Mutations in a minibinder against a Sphingomonas OmpA family protein

Target sequence, possibly a single domain of the protein: MAADLATAQPPIDMLFFDWGRTELRPETLPLLDAVAARWTSEGGRLAIDGYSDRSGSAATNRRITVRRLSGITAALVARGVPRTSIIPRPHGEQDAPVPTEDGVREVQNRRVELRLTP

Starting binder, 94 residues: GKIKLTWNAKGNTLAFSSDDEDIDPDALLKEAKKEAKKLIKKFKKAGGKFKELRKAAKALLKAMEKGKKSKDTALHLFLKMKSMQSQFRIFLSR

Computed backbone of the complex, before any changes:
């Protein structure tokens, strides 16, 4: 039996986005270098969980989240992480890390959490 | 929308609620710069396996020091700094 049924581990990094944008700010790009270096050292699978705030429709928020994950995946592949090691999980506005009411802009929810599982 | 900063250490992850217009971006960045400098020193003492994280922390500090920041940008940079602190703590606890 796989005794470890725990689903969540602390993220090794969190990347945040401006409202309505799917690209990372330039100052966050060195953090992707650090994530890739850690994967190179430890191996394993890199889960990337994407979230949005609730300021748009659920369909729009999910689409934005998918685009954010695609960009991060491409950036990690460019840094040597195999695509097959990257597991994108788009949540849109669902299961947001910071609970808010509908329609609320929340910078903390406009994020991608990266987790490395050996 | 509203932005209110509430640190949540449960689960070793960063979570803040938002409360619009109450956050002073300059004060937030001042705290973030101070903590980033401490973090850079810790990465240096921890050795070469933290070389890339140290570079990232230096880049983040440099971004915090450039020009005036909007509230959204200041909060963004602060959250990245807190995320790096959390990652370092988690890494060391293994």
């Amino acid at each position: 039996m796989a005794a470890d049924l725990a689903t969540a581990q602390p993220p090794i990094d969190m990347l945040f986005f401006d409202w309505g944008r799917t690209e990372l700010r330039p100052e966050t790009l060195p953090l992707l270098d650090a994530v890739a270096a850690r994967w190179t050292s430890e191996g394993g699978r890199l889960a990337i969980d994407g979230y949005s705030d609730r300021s748009g429709s659920a369909a729009t928020n999910r689409r934005i989240t998918v685009r954010r994950l695609s960009g991060i995946t491409a950036a990690l592949v460019a840094r040597g992480v195999p695509r097959t090691s990257i597991i994108p999980r788009p949540h849109g506005e669902q299961d947001a890390p910071v609970p808010t009411e509908d329609g609320v802009r929340e910078v903390q929810n406009r994020r991608v959490e990266l987790r490395l599982t050996p | 929308g509203k932005i209110k900063l509430t640190w949540n250490a449960k689960g070793n992850t960063l979570a803040f609620s938002s409360d619009d217009e109450d956050i002073d971006p300059d004060a937030l960045l001042k705290e973030a710069k101070k903590e980033a400098k401490k973090l850079i020193k810790k990465f240096k003492k921890a050795g070469g396996k933290f070389k890339e994280l140290r570079k990232a922390a230096k880049a983040l500090l440099k971004a915090m020091e450039k020009g005036k920041k909007s509230k959204d940008t200041a909060l963004h940079l602060f959250l990245k700094m807190k995320s790096m602190q959390s990652q370092f703590r988690i890494f060391l606890s293994r």

The site combines a target strand bearing Asp13, Met14 and Phe16, a helical stretch around Glu27, Pro30 and Leu31, and a patch around Val107, Gln108 and Arg110. In the starting binder, helix 2 lies against the helical stretch, helix 3 runs along the target strand and reaches Val107, and strand 2 makes backbone hydrogen bonds to the target. All structures and outcomes here are computed by a structural model and remain unverified by experiment. Each candidate is built on and compared with the baseline, the best design up to that point.

1. With p.Ala59Ile in binder helix 2, the modelled interface improves. Alanine only grazes target Pro30, whereas isoleucine packs against both Pro30 and Glu27. The larger nonpolar side chain probably fills space that a methyl group leaves open. This candidate becomes the baseline.

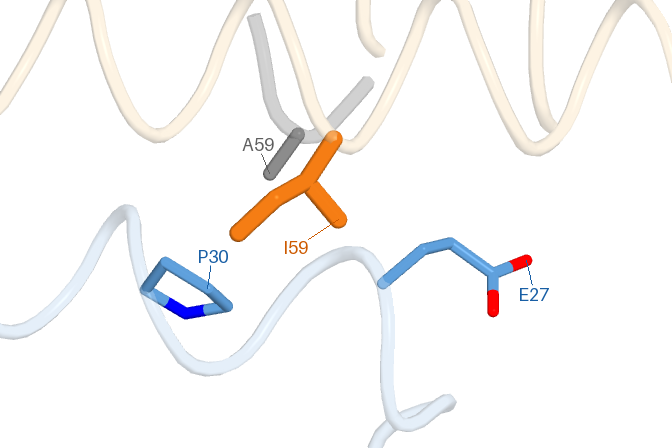
The p.Ala59Ile mutation beside target Glu27 and Pro30, with the old side chain gray, the new one orange and target residues blue. Throughout, dashed lines are the polar contacts of just the one model drawn; only those that persist from model to model count as bonds in the text.

2. The mutation p.Glu52Asn, also in helix 2, gives a better predicted binder. Glutamate rests against target Asp33 and Ala34, with its negative charge close to that of Asp33. Neutral asparagine packs on target Pro30 instead, and binder Ile59 now reaches target Pro26. Relief of charge repulsion is a likely cause, and the mutation is kept.

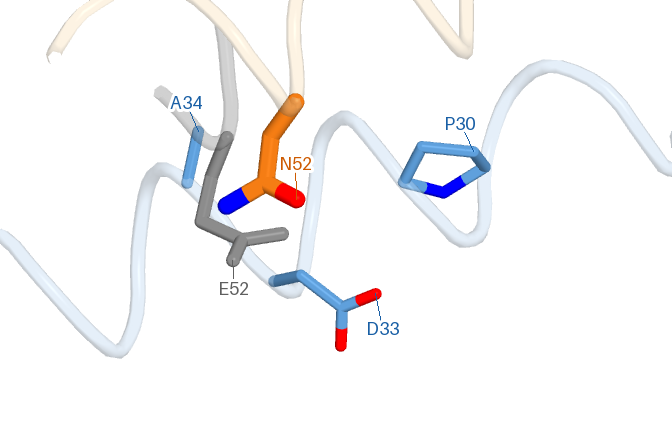
Binder p.Glu52Asn with target Pro30, Asp33 and Ala34.

3. Predicted affinity is lower with p.Ile59Pro. Isoleucine covers target Pro26, Glu27 and Pro30, while proline only brushes the last two. Proline also lacks the backbone NH that a helix uses for hydrogen bonding, so it may disturb helix 2. The baseline keeps Ile59.

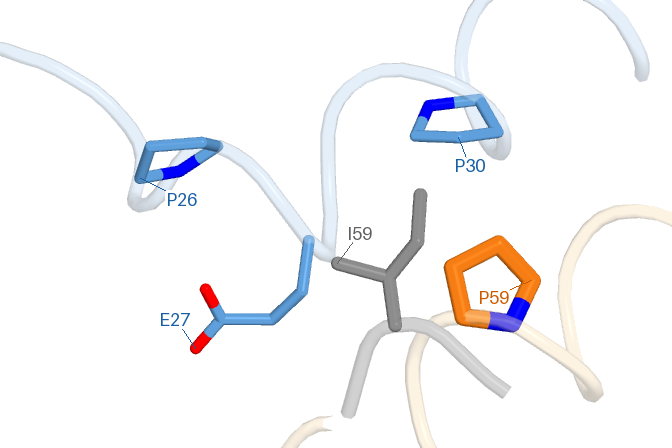
Binder p.Ile59Pro with target Pro26, Glu27 and Pro30.

4. The candidate carrying p.Ser83Val in helix 3 is more likely to bind, by the model. Serine makes only glancing contact with the target strand, but valine packs on its Met14 and Phe16. These hydrophobic neighbours plausibly suit methyl groups better than a hydroxyl. Val83 joins the baseline.

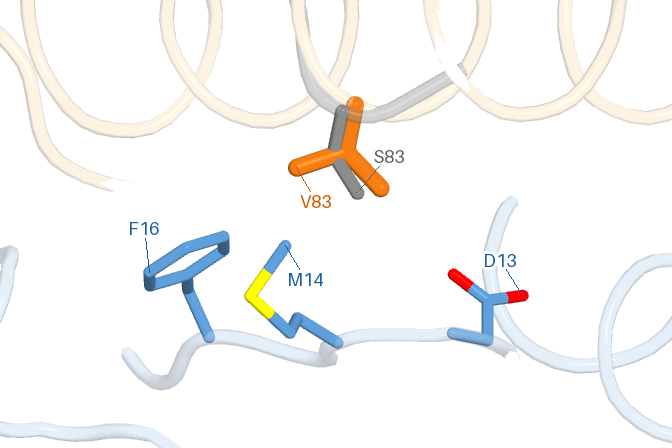
Binder p.Ser83Val with target Asp13, Met14 and Phe16.

5. With p.Leu79Met in helix 3, the modelled interface deteriorates sharply. Leucine sits against target Phe16, Val107 and Gln108, and methionine loses Val107. Binder Asn52, Lys55 and Ile59 also lose contacts with the target's helical stretch. In this background, the flexible, unbranched side chain may seat the binder less securely. Leu79 stays.

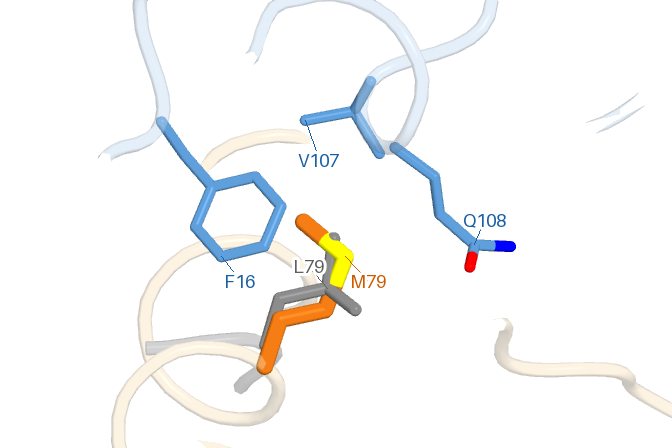
Binder p.Leu79Met with target Phe16, Val107 and Gln108.

6. Reverting through p.Ile59Ala makes a much poorer predicted binder. Alanine retains target Glu27 but misses Pro26 and Pro30, and binder Asn52 and Leu60 lose packing too. Together with candidates 1 and 3, this suggests that the position needs a sizeable nonpolar side chain. The reversion is discarded.

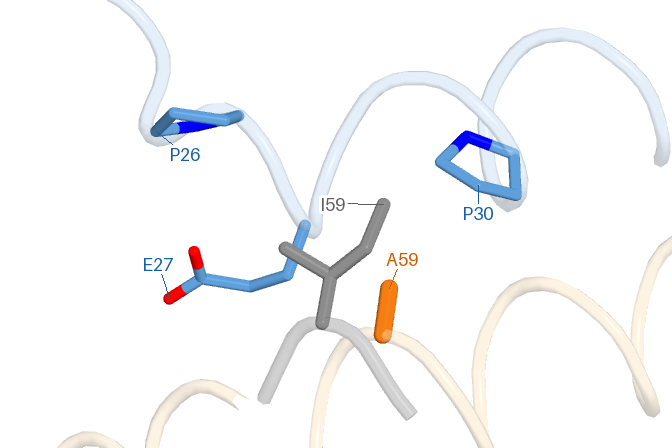
Binder p.Ile59Ala with target Pro26, Glu27 and Pro30.

7. The modelled interaction gets far weaker with p.Leu79Glu. The model cannot place this candidate on the target with confidence, so no new contacts can be described. A carboxylate is probably costly to bury where leucine meets target Phe16 and Val107. The baseline is unchanged.

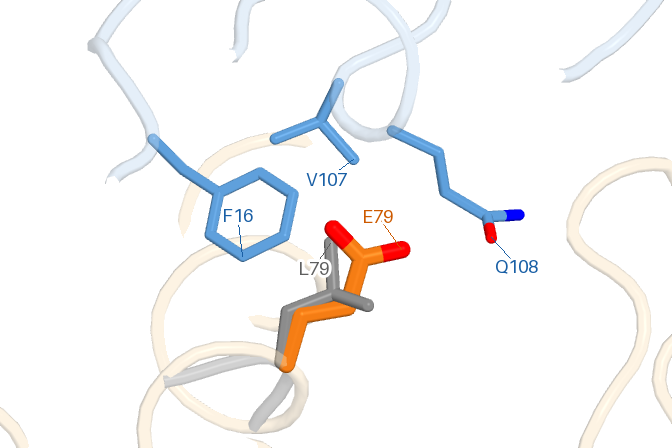
Binder p.Leu79Glu, laid onto the earlier pose, with target Phe16, Val107 and Gln108.

8. Combining p.Leu14Ala in strand 2 with p.His76Thr in helix 3 lowers predicted affinity. Histidine packs on target Phe16, Phe17, Asp18, Arg25 and Val107, and hydrogen-bonds to Asp18 and the Phe16 backbone. The smaller threonine keeps only the Phe16 and Val107 packing. Binder Ala14 forms a backbone hydrogen bond to target Arg111, where leucine has no stable contact. The lost histidine contacts are a plausible cause, but the mutations are not separated, and neither is kept.

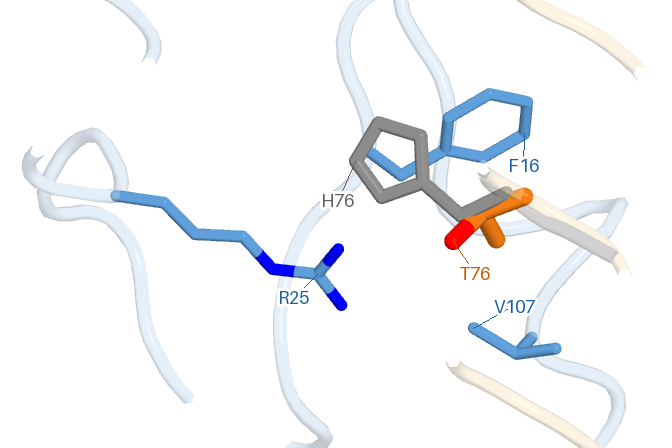
Binder p.His76Thr with target Phe16, Arg25 and Val107, the old binder laid onto the new pose.

9. The p.Leu14His candidate is much less likely to bind, by the model. Neither side chain touches the target consistently, so the contacts do not explain the result. Leucine may support the binder's own fold, and it is retained.

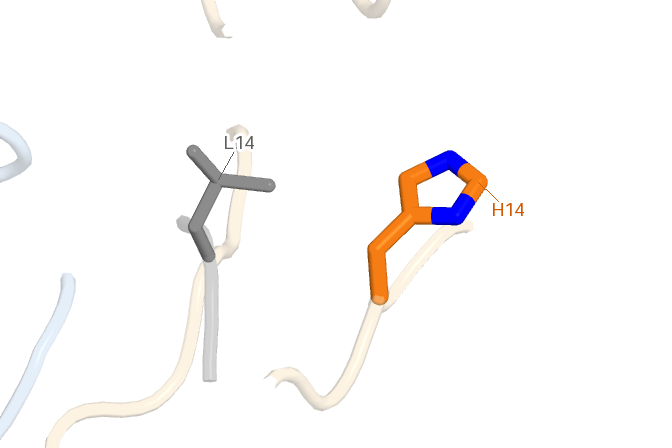
Binder p.Leu14His, the old binder laid onto the new pose, with no target residue near enough to draw.

10. When p.Asn12Gly in strand 2 accompanies p.Leu79Met, the modelled interface deteriorates greatly. Asparagine skims target Pro11 and Met14, while glycine skims Arg115, and binder Met79 again misses target Val107. The binder shifts, and its Asn52, Lys55 and Ala56 all leave target Pro30. Methionine alone is already damaging on this baseline, so glycine's share is unclear. Both are dropped.

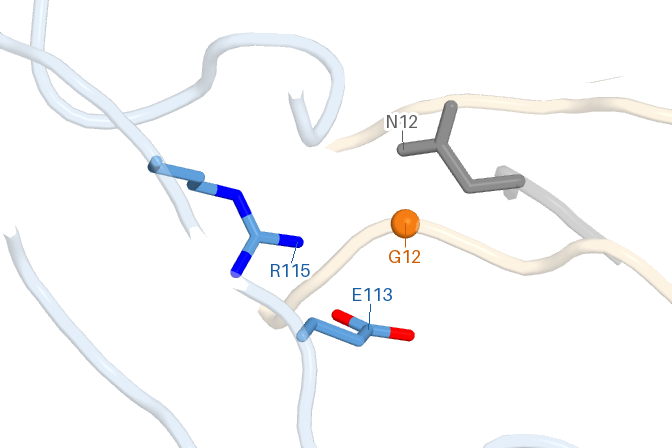
Binder p.Asn12Gly with target Glu113 and Arg115, the old binder laid onto the new pose.

11. Pairing p.Phe43Leu in helix 1 with p.Gln87Lys in helix 3 raises predicted affinity. Glutamine's hydrogen bond to the backbone of target Ile12 gives way to lysine packing on target Asp13 and forming a salt bridge with it. Binder position 43 makes no consistent target contact in either form. The new charge pair is a reasonable explanation, although an indirect contribution from Leu43 cannot be excluded. Both mutations enter the baseline.

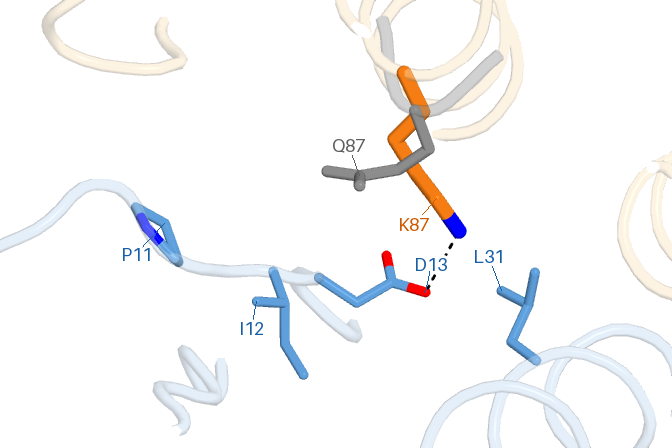
Binder p.Gln87Lys with target Pro11, Ile12, Asp13 and Leu31.

12. On the new baseline, p.Leu79Met leaves predicted affinity essentially unchanged. This time methionine keeps the packing on target Phe16, Val107 and Gln108. Its effect thus depends on the background, perhaps because the latest mutations steady the binder enough to preserve the Val107 contact. With no gain, Leu79 remains.

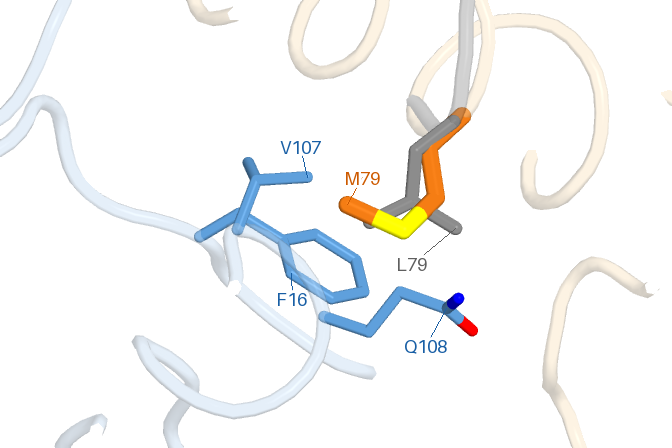
Binder p.Leu79Met on the updated baseline, with target Phe16, Val107 and Gln108.

13. With p.Leu79Met and p.Ile90Arg together in helix 3, the modelled interaction is about as strong as the baseline's. Methionine again preserves leucine's contacts. Arginine reaches target Pro10, where isoleucine has no lasting contact, but this peripheral packing appears to add little. Neither mutation is adopted.

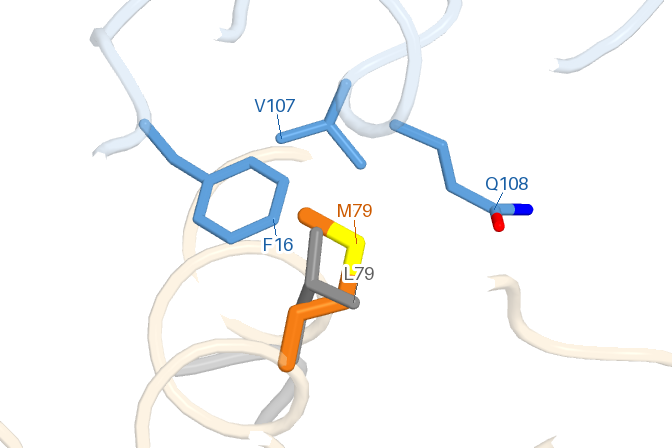
Binder p.Leu79Met, from the candidate also carrying p.Ile90Arg, with target Phe16, Val107 and Gln108.

14. The p.Lys80Gln mutation in helix 3 yields a comparable predicted binder. Lysine forms a salt bridge with target Glu27 but also lies near the positive Arg25. Glutamine gives up both interactions, keeps the packing on target Phe16 and hydrogen-bonds to the backbone of target Met14. Gains and losses seem to cancel, and Lys80 stays.

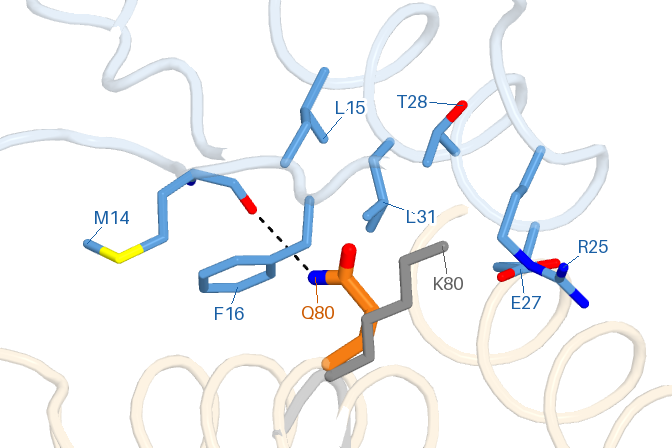
Binder p.Lys80Gln with target Met14, Phe16, Arg25 and Glu27 among the surrounding residues.

15. Predicted affinity is far lower with p.Ala56Leu in helix 2. Both side chains pack on target Pro30 and Leu31, but with leucine present, binder Asn52 loses target Pro30 and Ala34, and binder Lys55 loses Pro30. The extra bulk probably pushes the helix away from a surface it already fits closely. Ala56 is retained.

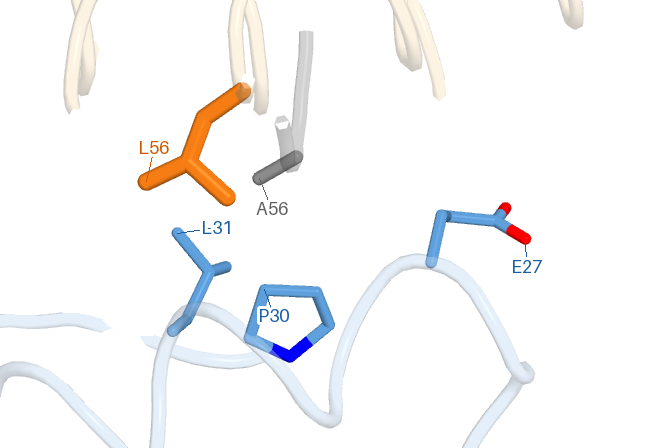
Binder p.Ala56Leu with target Glu27, Pro30 and Leu31.

16. Together, p.Lys55Leu in helix 2 and p.Asp72Asn in helix 3 make the modelled interaction much weaker. Leucine fails to keep lysine's packing on target Pro30. Asparagine touches target Val107 but lacks the charge for aspartate's salt bridge with target Arg110. The binder moves, and its Asn52 and Ala56 also leave Pro30. Either mutation could be responsible, and neither is carried forward.

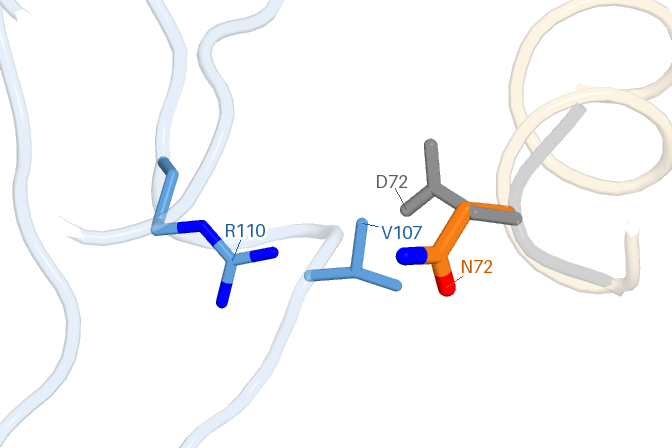
Binder p.Asp72Asn with target Val107 and Arg110, the old binder laid onto the new pose.

17. With p.Phe16Tyr in binder strand 2, the modelled interface holds steady. Phenylalanine only grazes target Gln108, and tyrosine grazes Gln108 and Glu106. The added hydroxyl apparently finds no useful partner, so the baseline stands.

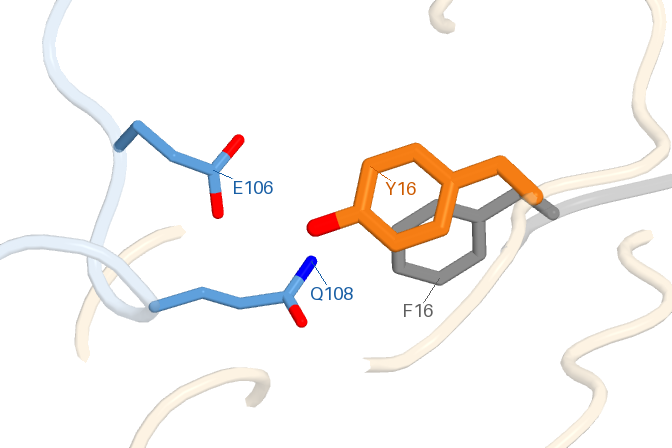
Binder p.Phe16Tyr with target Glu106 and Gln108.

The best design overall is candidate 11, which carries p.Phe43Leu, p.Glu52Asn, p.Ala59Ile, p.Ser83Val and p.Gln87Lys. It is a far better predicted binder than the starting design, and its interface is modelled with confidence.

Final sequence: GKIKLTWNAKGNTLAFSSDDEDIDPDALLKEAKKEAKKLIKKLKKAGGKFKNLRKAAKILLKAMEKGKKSKDTALHLFLKMKVMQSKFRIFLSR

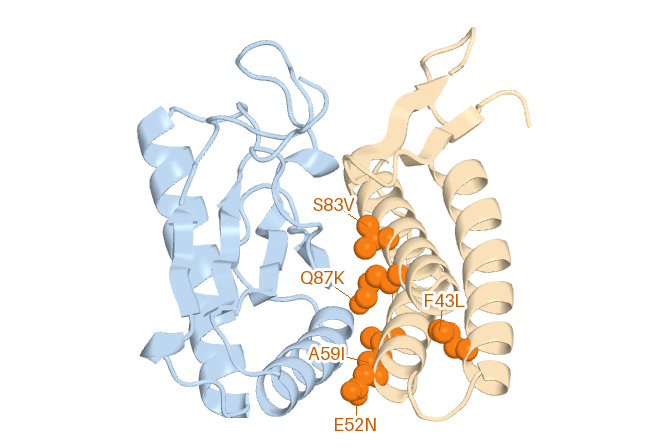
The final complex, with the target pale blue, the binder pale orange and side chains that differ from the start shown as orange spheres.

The predictions favor a binder that packs closely on two target surfaces. On the helical stretch around target Pro30, they favor a large nonpolar residue such as isoleucine at binder position 59, a small one at 56, and a neutral one at 52, near target Asp33. Around target Met14, Phe16 and Val107, they favor valine at binder position 83 and leucine at 79, where methionine is tolerated only in the later background.

The predictions also support binder Lys87 opposite target Asp13, Asp72 opposite target Arg110, His76 beside target Asp18 and Lys55 on target Pro30, though each is tested only alongside another mutation. Binder strand 2 supplies backbone hydrogen bonds to target Gln108 and Arg111, and its Leu14 is best preserved, while binder positions 16, 80 and 90 accept the replacements tried. The changes to avoid, by the model, are alanine or proline at binder position 59, bulk at 56, histidine at 14, and negative charge at 52 or 79.